Mutations in a nanobody directed at a HigA family antidote protein

The target was an addiction module antidote protein of the HigA family, from Bacteroidota.

Target sequence: MSTYKVIGNDGRELRPAFPTHPGEVLEMELEARELKKSSFAMDLRMYPSHFSDILKGRRGISAAIALKLEKALGIDAAFWLRMQMDYDLAIERQKLVEA

Starting nanobody, numbered sequentially along the chain: EVQLVESGGGLVQPGGSLRLSCAASGGTIYNSIMGWFRQAPGKEREFVAAIIERYGYTAYADSVKGRFTISADNSKNTAYLQMNSLKPEDTAVYYCAKDRPGGGRDWGQGTLVTVSS

The two are predicted to dock like this:
Amino acid sequence: MSTYKVIGNDGRELRPAFPTHPGEVLEMELEARELKKSSFAMDLRMYPSHFSDILKGRRGISAAIALKLEKALGIDAAFWLRMQMDYDLAIERQKLVEA
Amino acid sequence: EVQLVESGGGLVQPGGSLRLSCAASGGTIYNSIMGWFRQAPGKEREFVAAIIERYGYTAYADSVKGRFTISADNSKNTAYLQMNSLKPEDTAVYYCAKDRPGGGRDWGQGTLVTVSS
Repeated sequence: MSTYKVIGNDGRELRPAFPTHPGEVLEMELEARELKKSSFAMDLRMYPSHFSDILKGRRGISAAIALKLEKALGIDAAFWLRMQMDYDLAIERQKLVEA
Repeated sequence: EVQLVESGGGLVQPGGSLRLSCAASGGTIYNSIMGWFRQAPGKEREFVAAIIERYGYTAYADSVKGRFTISADNSKNTAYLQMNSLKPEDTAVYYCAKDRPGGGRDWGQGTLVTVSS
């Protein structure tokens, strides 16, 4: 039951929030633009189930998908990939602490 | 156990400005999606703006672009919505929201903004 903690000067635990999966940002963008999930998936030439997995955080955003999102939404591919990298590392670090 | 408390709502004349605050407790907002939504009487709750401070990400509904600015101050764990050039159509209860890892959204209690002569 070991955890890595950062303790502040007042003795309280300081914990950063778990990083957001980029699929959550993608869902927010669709909401903001009033775009339907199924129609958007088809515009990306992507199976709806694959797209749904990305939105739910079950599947990552690859470089190829990040470039499709850049073209469709005008949001840099690097943004999507940086978020995905931070999320993947957080998941793996959590496994090391909980093992 | 994230709690969100909105403040700054009130009555303002058309063309006026207000700044809403959303103070968060129980976790940092730095790498979270923080959002503002609003609900006018008889209408569905609608998206207004979102920010992720860590990535420099912001998004706005078309109806508020150029008039509203979302920002965050990590030292105060607070998100802000600066509302300029307010119109009667902006009258609504404004809600702060924070997305949870893995899905779901925490909501504040709401703060009323009334834009009227």

All structures and effects described here were computed, not measured.

The first trial, Gly103His in the nanobody's CDR3, was predicted to be strongly deleterious. The glycine had made no steady target contact, and the variant could not be placed with confidence, so contacts offered no explanation. The starting design remained the parent, the best design so far.

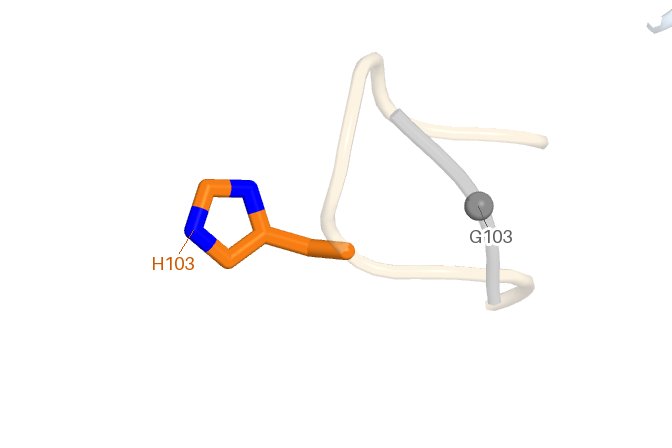
Gly103His is overlaid on the parent's pose with no target residue in range; close-ups show old side chains in gray, new ones in orange and target residues in blue. Only one of the repeated predictions is pictured each time, with dashes for its possible hydrogen bonds; some don't hold up in repeat predictions, and the text doesn't count them.

With Ile33Leu/Gly56Asp, predicted affinity increased. In CDR1, Ile33 had rested against target Thr20, Glu24 and Val25, whereas leucine lay against Glu24 and Met28. Position 56 in CDR2 made no steady contact in either form. Reaching the nonpolar methionine may have helped, although neither mutation was tested alone. This variant became the parent.

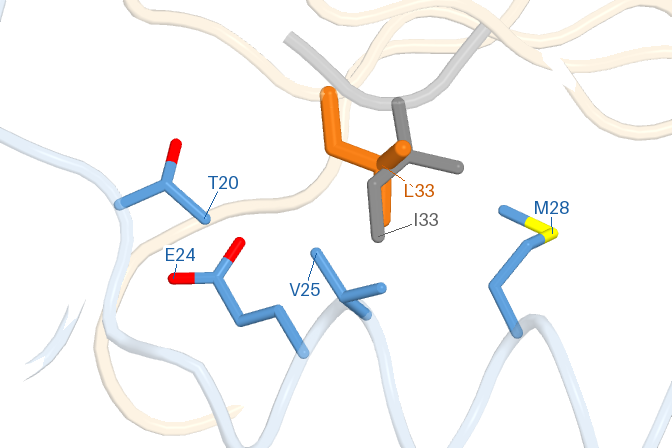
Ile33Leu is shown with target Thr20, Glu24, Val25 and Met28.

Thr28Ala in CDR1 left predicted binding unchanged. Alanine kept a backbone hydrogen bond with target Arg15 but gave up the threonine's packing against Val6, Leu14 and Pro16 and its hydrogen bond to the Ala17 backbone. These contacts apparently contributed little, and the parent was retained.

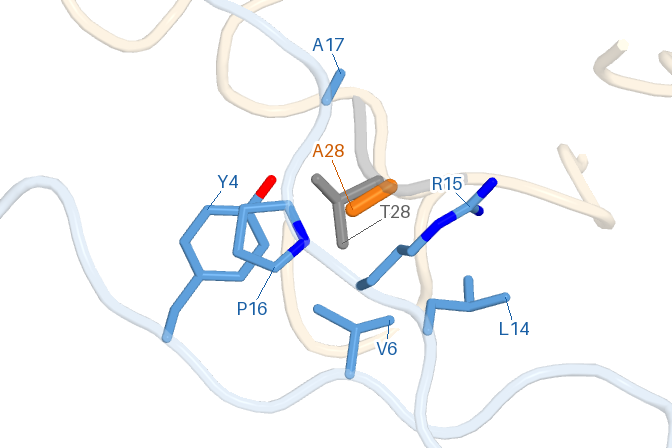
Thr28Ala is shown near target Val6 and Leu14 through Ala17.

Ile52Leu in CDR2 was predicted to be beneficial. Leucine preserved the contact with target Met83 and also reached Thr20, suggesting that branching farther from the backbone suited this site. Binder Thr28 lost its hydrogen bonds, consistent with their minor role. The mutation was carried forward.

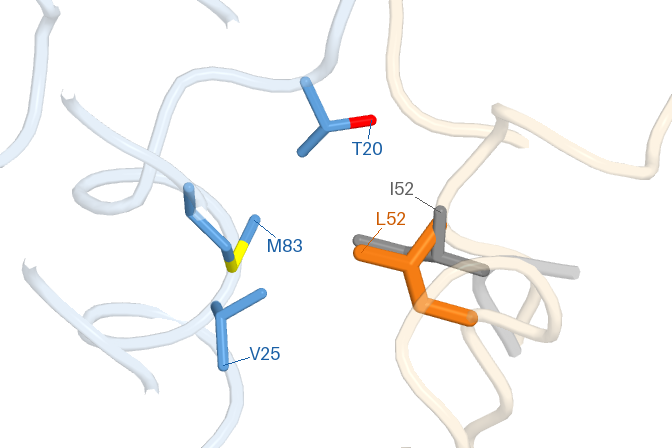
Ile52Leu is shown with target Thr20, Val25 and Met83.

Predicted binding was improved by Ser32His/Leu52His/Asp99Ser. In CDR3, Asp99 had placed a negative charge near target Glu24, and serine replaced that likely repulsion with a hydrogen bond. His52 gave up packing on Met83 but hydrogen-bonded to Thr20, while His32 in CDR1 only grazed the target. Either new bond could have contributed, and all three mutations entered the parent.

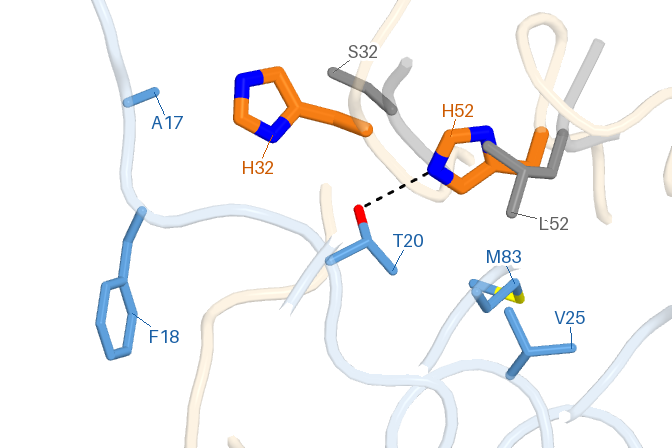
Leu52His and Ser32His are shown with target Ala17, Phe18, Thr20, Val25 and Met83.

Tyr30His/Ser99Thr was predicted to be neutral and was not adopted. Position 30 in CDR1 made no steady contact before or after. Threonine kept the hydrogen bond to target Glu24 and added packing against it, so either small hydroxyl side chain seemed to serve.

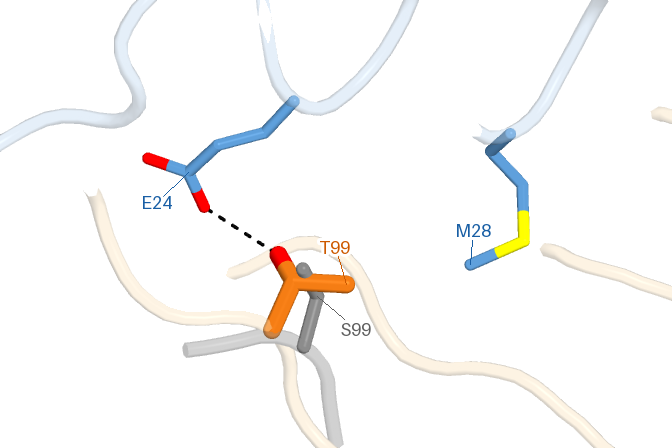
Ser99Thr is shown with target Glu24 and Met28.

After His32Arg, predicted affinity was about the same. Where histidine had only brushed the target, arginine packed against Ala17 and Thr20, hydrogen-bonded to the backbone of Phe18 and Pro19, and formed a salt bridge with Glu24. The cost of desolvating and ordering a long, charged side chain may have offset these gains. The parent was kept.

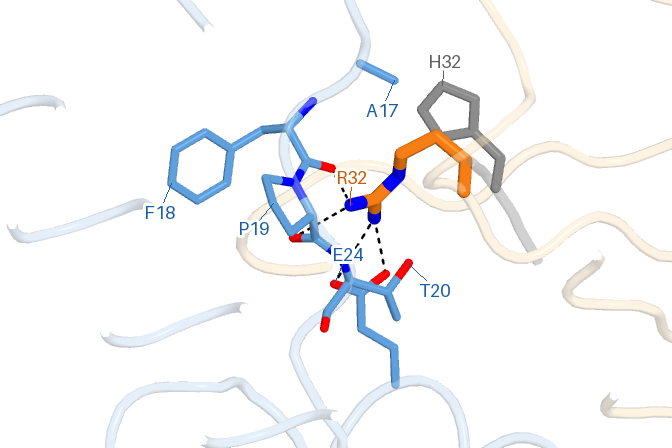
His32Arg is shown with target Ala17 through Thr20 and Glu24.

Predicted affinity decreased with Arg100Tyr/Pro101Asp in CDR3, and the pair was dropped. Position 100 made only glancing contact with target Glu24 in either form. Pro101, however, had packed against target Phe18, and aspartate traded that nonpolar contact for a negative charge near Glu24, a plausible source of the decrease.

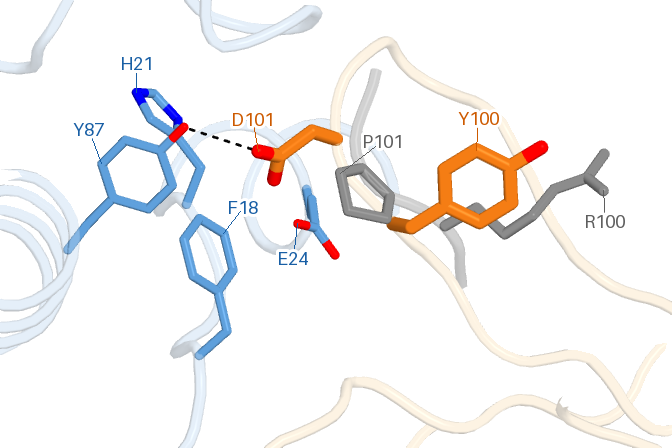
Pro101Asp and Arg100Tyr are shown with target Phe18, His21, Glu24 and Tyr87.

Thr28Ile/Tyr30Leu had no clear effect on predicted binding. Thr28 had only skimmed target Leu14, and neither new side chain engaged the target steadily. Elsewhere, binder Arg54 lost its salt bridge with target Asp86 without evident cost. The parent stayed in place.

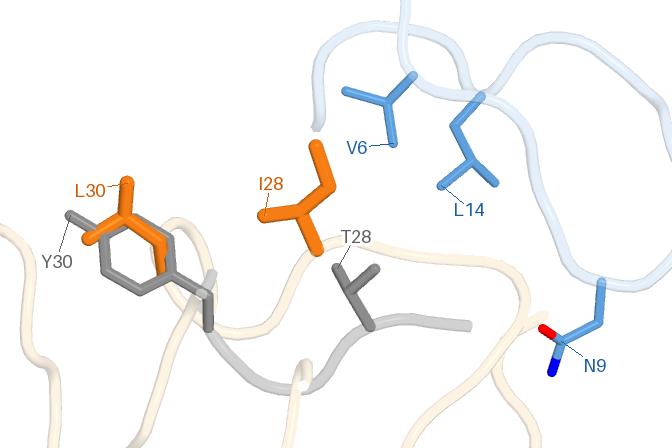
Thr28Ile and Tyr30Leu are shown with target Val6, Asn9 and Leu14.

The combination Tyr30Val/Leu33Pro/Arg100His was predicted to be neutral. Proline covered the same target residues as the parent's leucine, Glu24, Val25 and Met28, while positions 30 and 100 remained peripheral. Binder His52 lost its hydrogen bond to target Thr20, and His32 gained one to the Phe18 backbone. A compact nonpolar residue thus seemed acceptable at position 33, but the variant was not adopted.

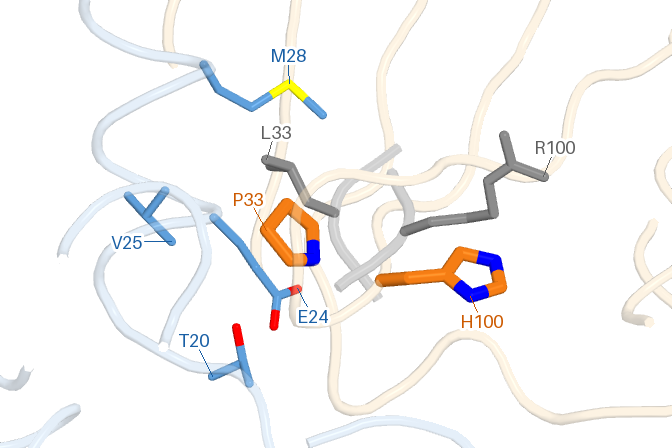
Leu33Pro and Arg100His are shown with target Thr20, Glu24, Val25 and Met28.

Gly102Pro/Arg105Leu in CDR3 reduced predicted binding and was set aside. Proline, like the glycine before it, touched the target only lightly, while leucine could not replace the salt bridge between Arg105 and target Glu31. Either the lost charge pair or a stiffer loop could have been responsible.

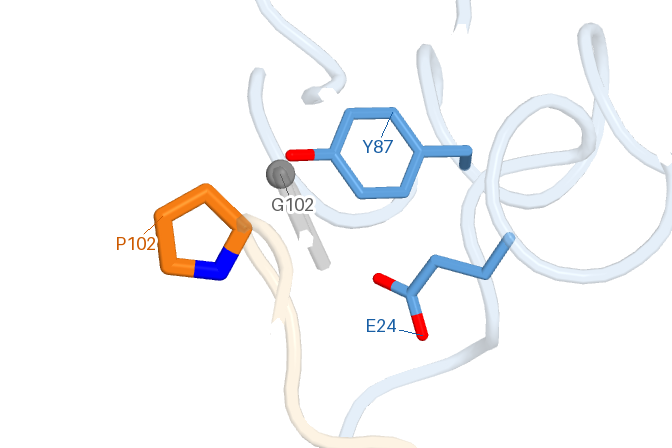
Gly102Pro is shown with target Glu24 and Tyr87, with the parent overlaid on the new pose.

With Leu33Glu, predicted affinity decreased sharply, and the parent was retained. No reliable pose emerged. Leucine had lain against target Glu24, Val25 and Met28, so a carboxylate here would presumably have faced both a like charge and a nonpolar surface.

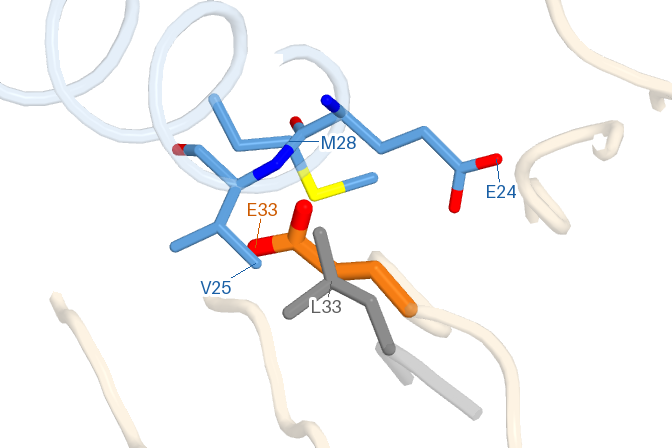
Leu33Glu is shown with target Glu24, Val25 and Met28.

Asn31Ile/Leu33Phe/Gly102Thr was predicted to be deleterious and was not kept. Ile31 in CDR1 lacked the backbone hydrogen bond that Asn31 had made to target Thr20, and Thr102 made no steady contact. Phenylalanine met the same target residues as leucine, but the pose shifted, perhaps to accommodate the ring. A new salt bridge from binder Arg105 to target Glu27 did not compensate.

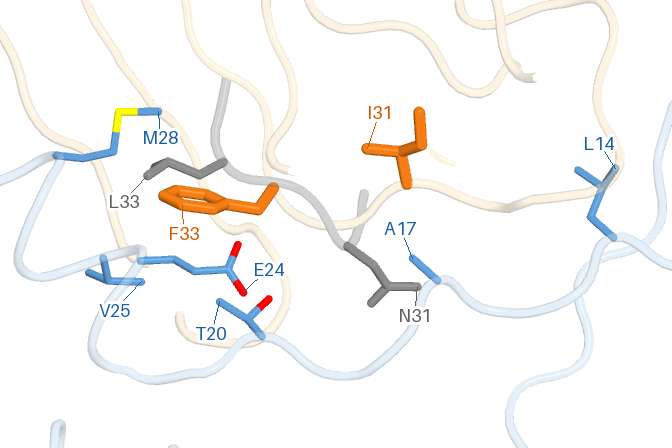
Leu33Phe and Asn31Ile are shown near target Ala17, Thr20, Glu24, Val25 and Met28.

Predicted binding was greatly reduced by Leu33Tyr/Ala59Leu/Gly103Trp. Tyr33 and Trp103 both hydrogen-bonded to target Glu24, and Leu59 in CDR2 packed against target Met28, Glu29 and Ala32. Yet the pose shifted, Tyr33 missed Val25, and binder Ser99 lost its bond to Glu24. The combined bulk may have disturbed the existing fit, and the parent was kept.

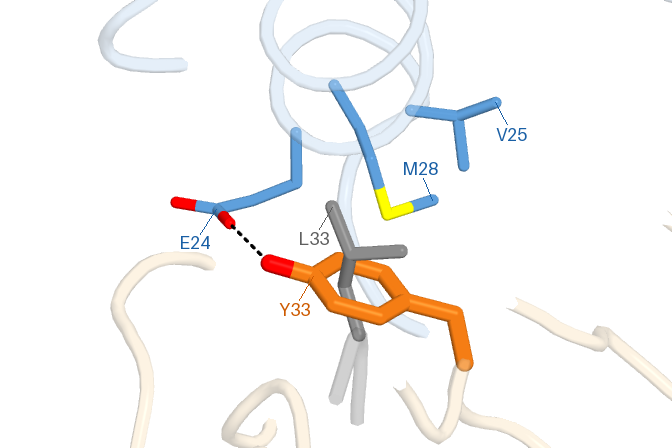
Leu33Tyr is shown with target Glu24, Val25 and Met28.

Tyr55Trp/Tyr57Phe/Arg100Lys caused a large decrease in predicted affinity and was discarded. In CDR2, Trp55 still packed against target Arg82, Met83 and Asp86 but lacked the tyrosine's hydrogen bond to Asp86. Phe57 retained contact with Val25 but lost Phe79 and the hydrogen bond to Glu29. Position 100 remained marginal, so the missing tyrosine hydroxyls were the likelier cause.

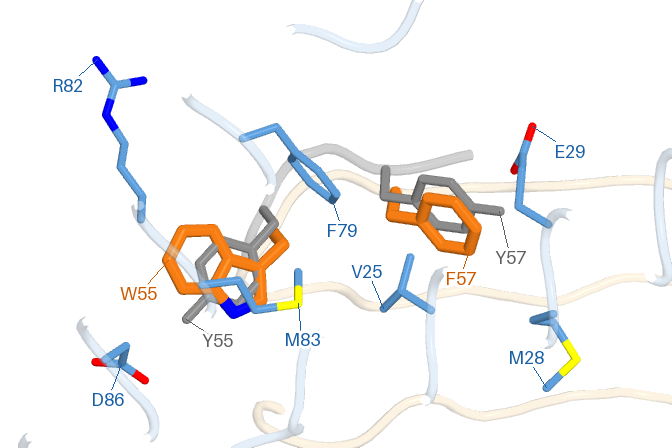
Tyr55Trp and Tyr57Phe are shown near target Val25, Glu29, Phe79, Arg82, Met83 and Asp86.

On its own, Tyr57Asn was predicted to be strongly deleterious, leaving the parent as it was. The variant had no dependable pose. Although polar, asparagine was probably too short to reach target Glu29 while covering Val25 and Phe79, as tyrosine had done.

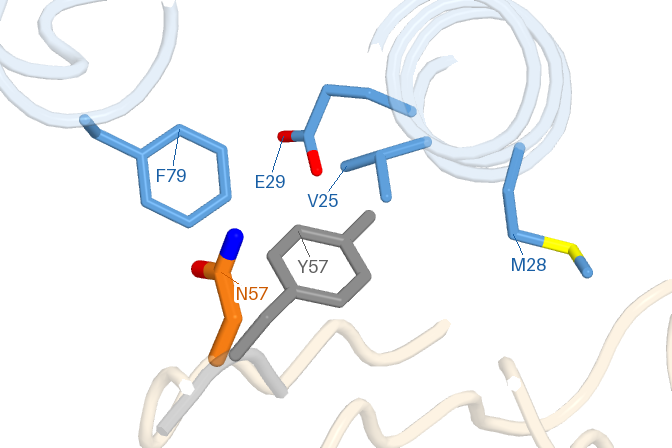
Tyr57Asn is overlaid on the parent's pose beside target Val25, Met28, Glu29 and Phe79.

Predicted binding was essentially unchanged by Arg54Lys/Gly103Asn, which was not adopted. Lysine in CDR2 kept the salt bridge to target Asp86 without the arginine's close approach to Arg82. Asn103 hydrogen-bonded to Glu27 and packed against Glu27 and Lys56, which glycine had only grazed. Position 103 could therefore accept a modest polar side chain, at least in this combination.

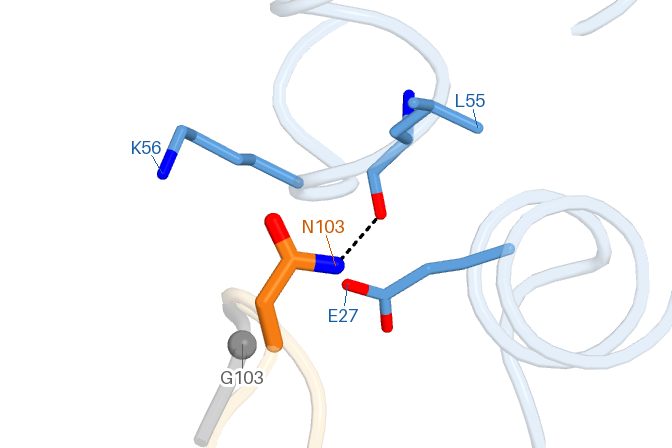
Gly103Asn is shown with target Glu27, Leu55 and Lys56.

The best design overall carried Ser32His/Ile33Leu/Ile52His/Gly56Asp/Asp99Ser. Its interface was modelled with confidence, and its predicted binding was greatly improved over the start.

Final nanobody: EVQLVESGGGLVQPGGSLRLSCAASGGTIYNHLMGWFRQAPGKEREFVAAIHERYDYTAYADSVKGRFTISADNSKNTAYLQMNSLKPEDTAVYYCAKSRPGGGRDWGQGTLVTVSS

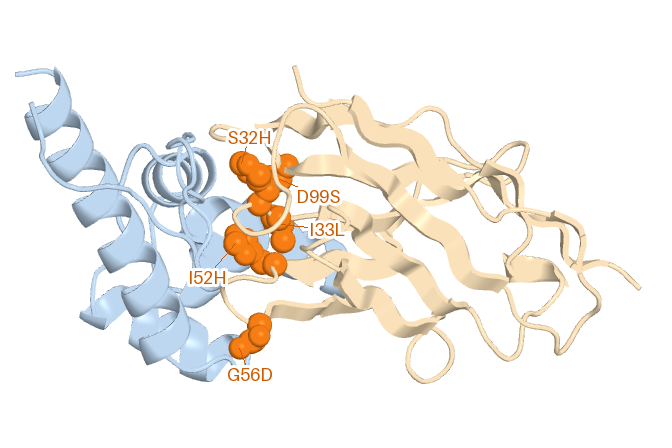
The whole final complex is shown with the target in pale blue, the binder in pale orange and side chains that differ from the start as orange spheres.

The predictions favored a binder that covered the target's helical patch around Val25 and Met28 with nonpolar groups and offered hydrogen bond donors or positive charge to the surrounding acids. Binder position 33 suited leucine or proline, alongside framework Phe37 and Phe47, which were never varied. Tyr57 had the strongest support, pairing ring packing with a hydroxyl for target Glu29, and Tyr55 played a similar part at Asp86. Serine or threonine at binder position 99 suited target Glu24, His52 and the Asn31 backbone engaged Thr20, Pro101 covered Phe18, and Arg105 paired with Glu31. Binder positions 28, 30 and 32 were tolerant.

The predictions disfavored negative charge near target Glu24 and replacement of the CDR2 tyrosines. Variants with aromatic side chains at binder position 33 or 103 also fared poorly, though mostly in combination with other mutations. Additional contacts alone did not ensure higher predicted affinity.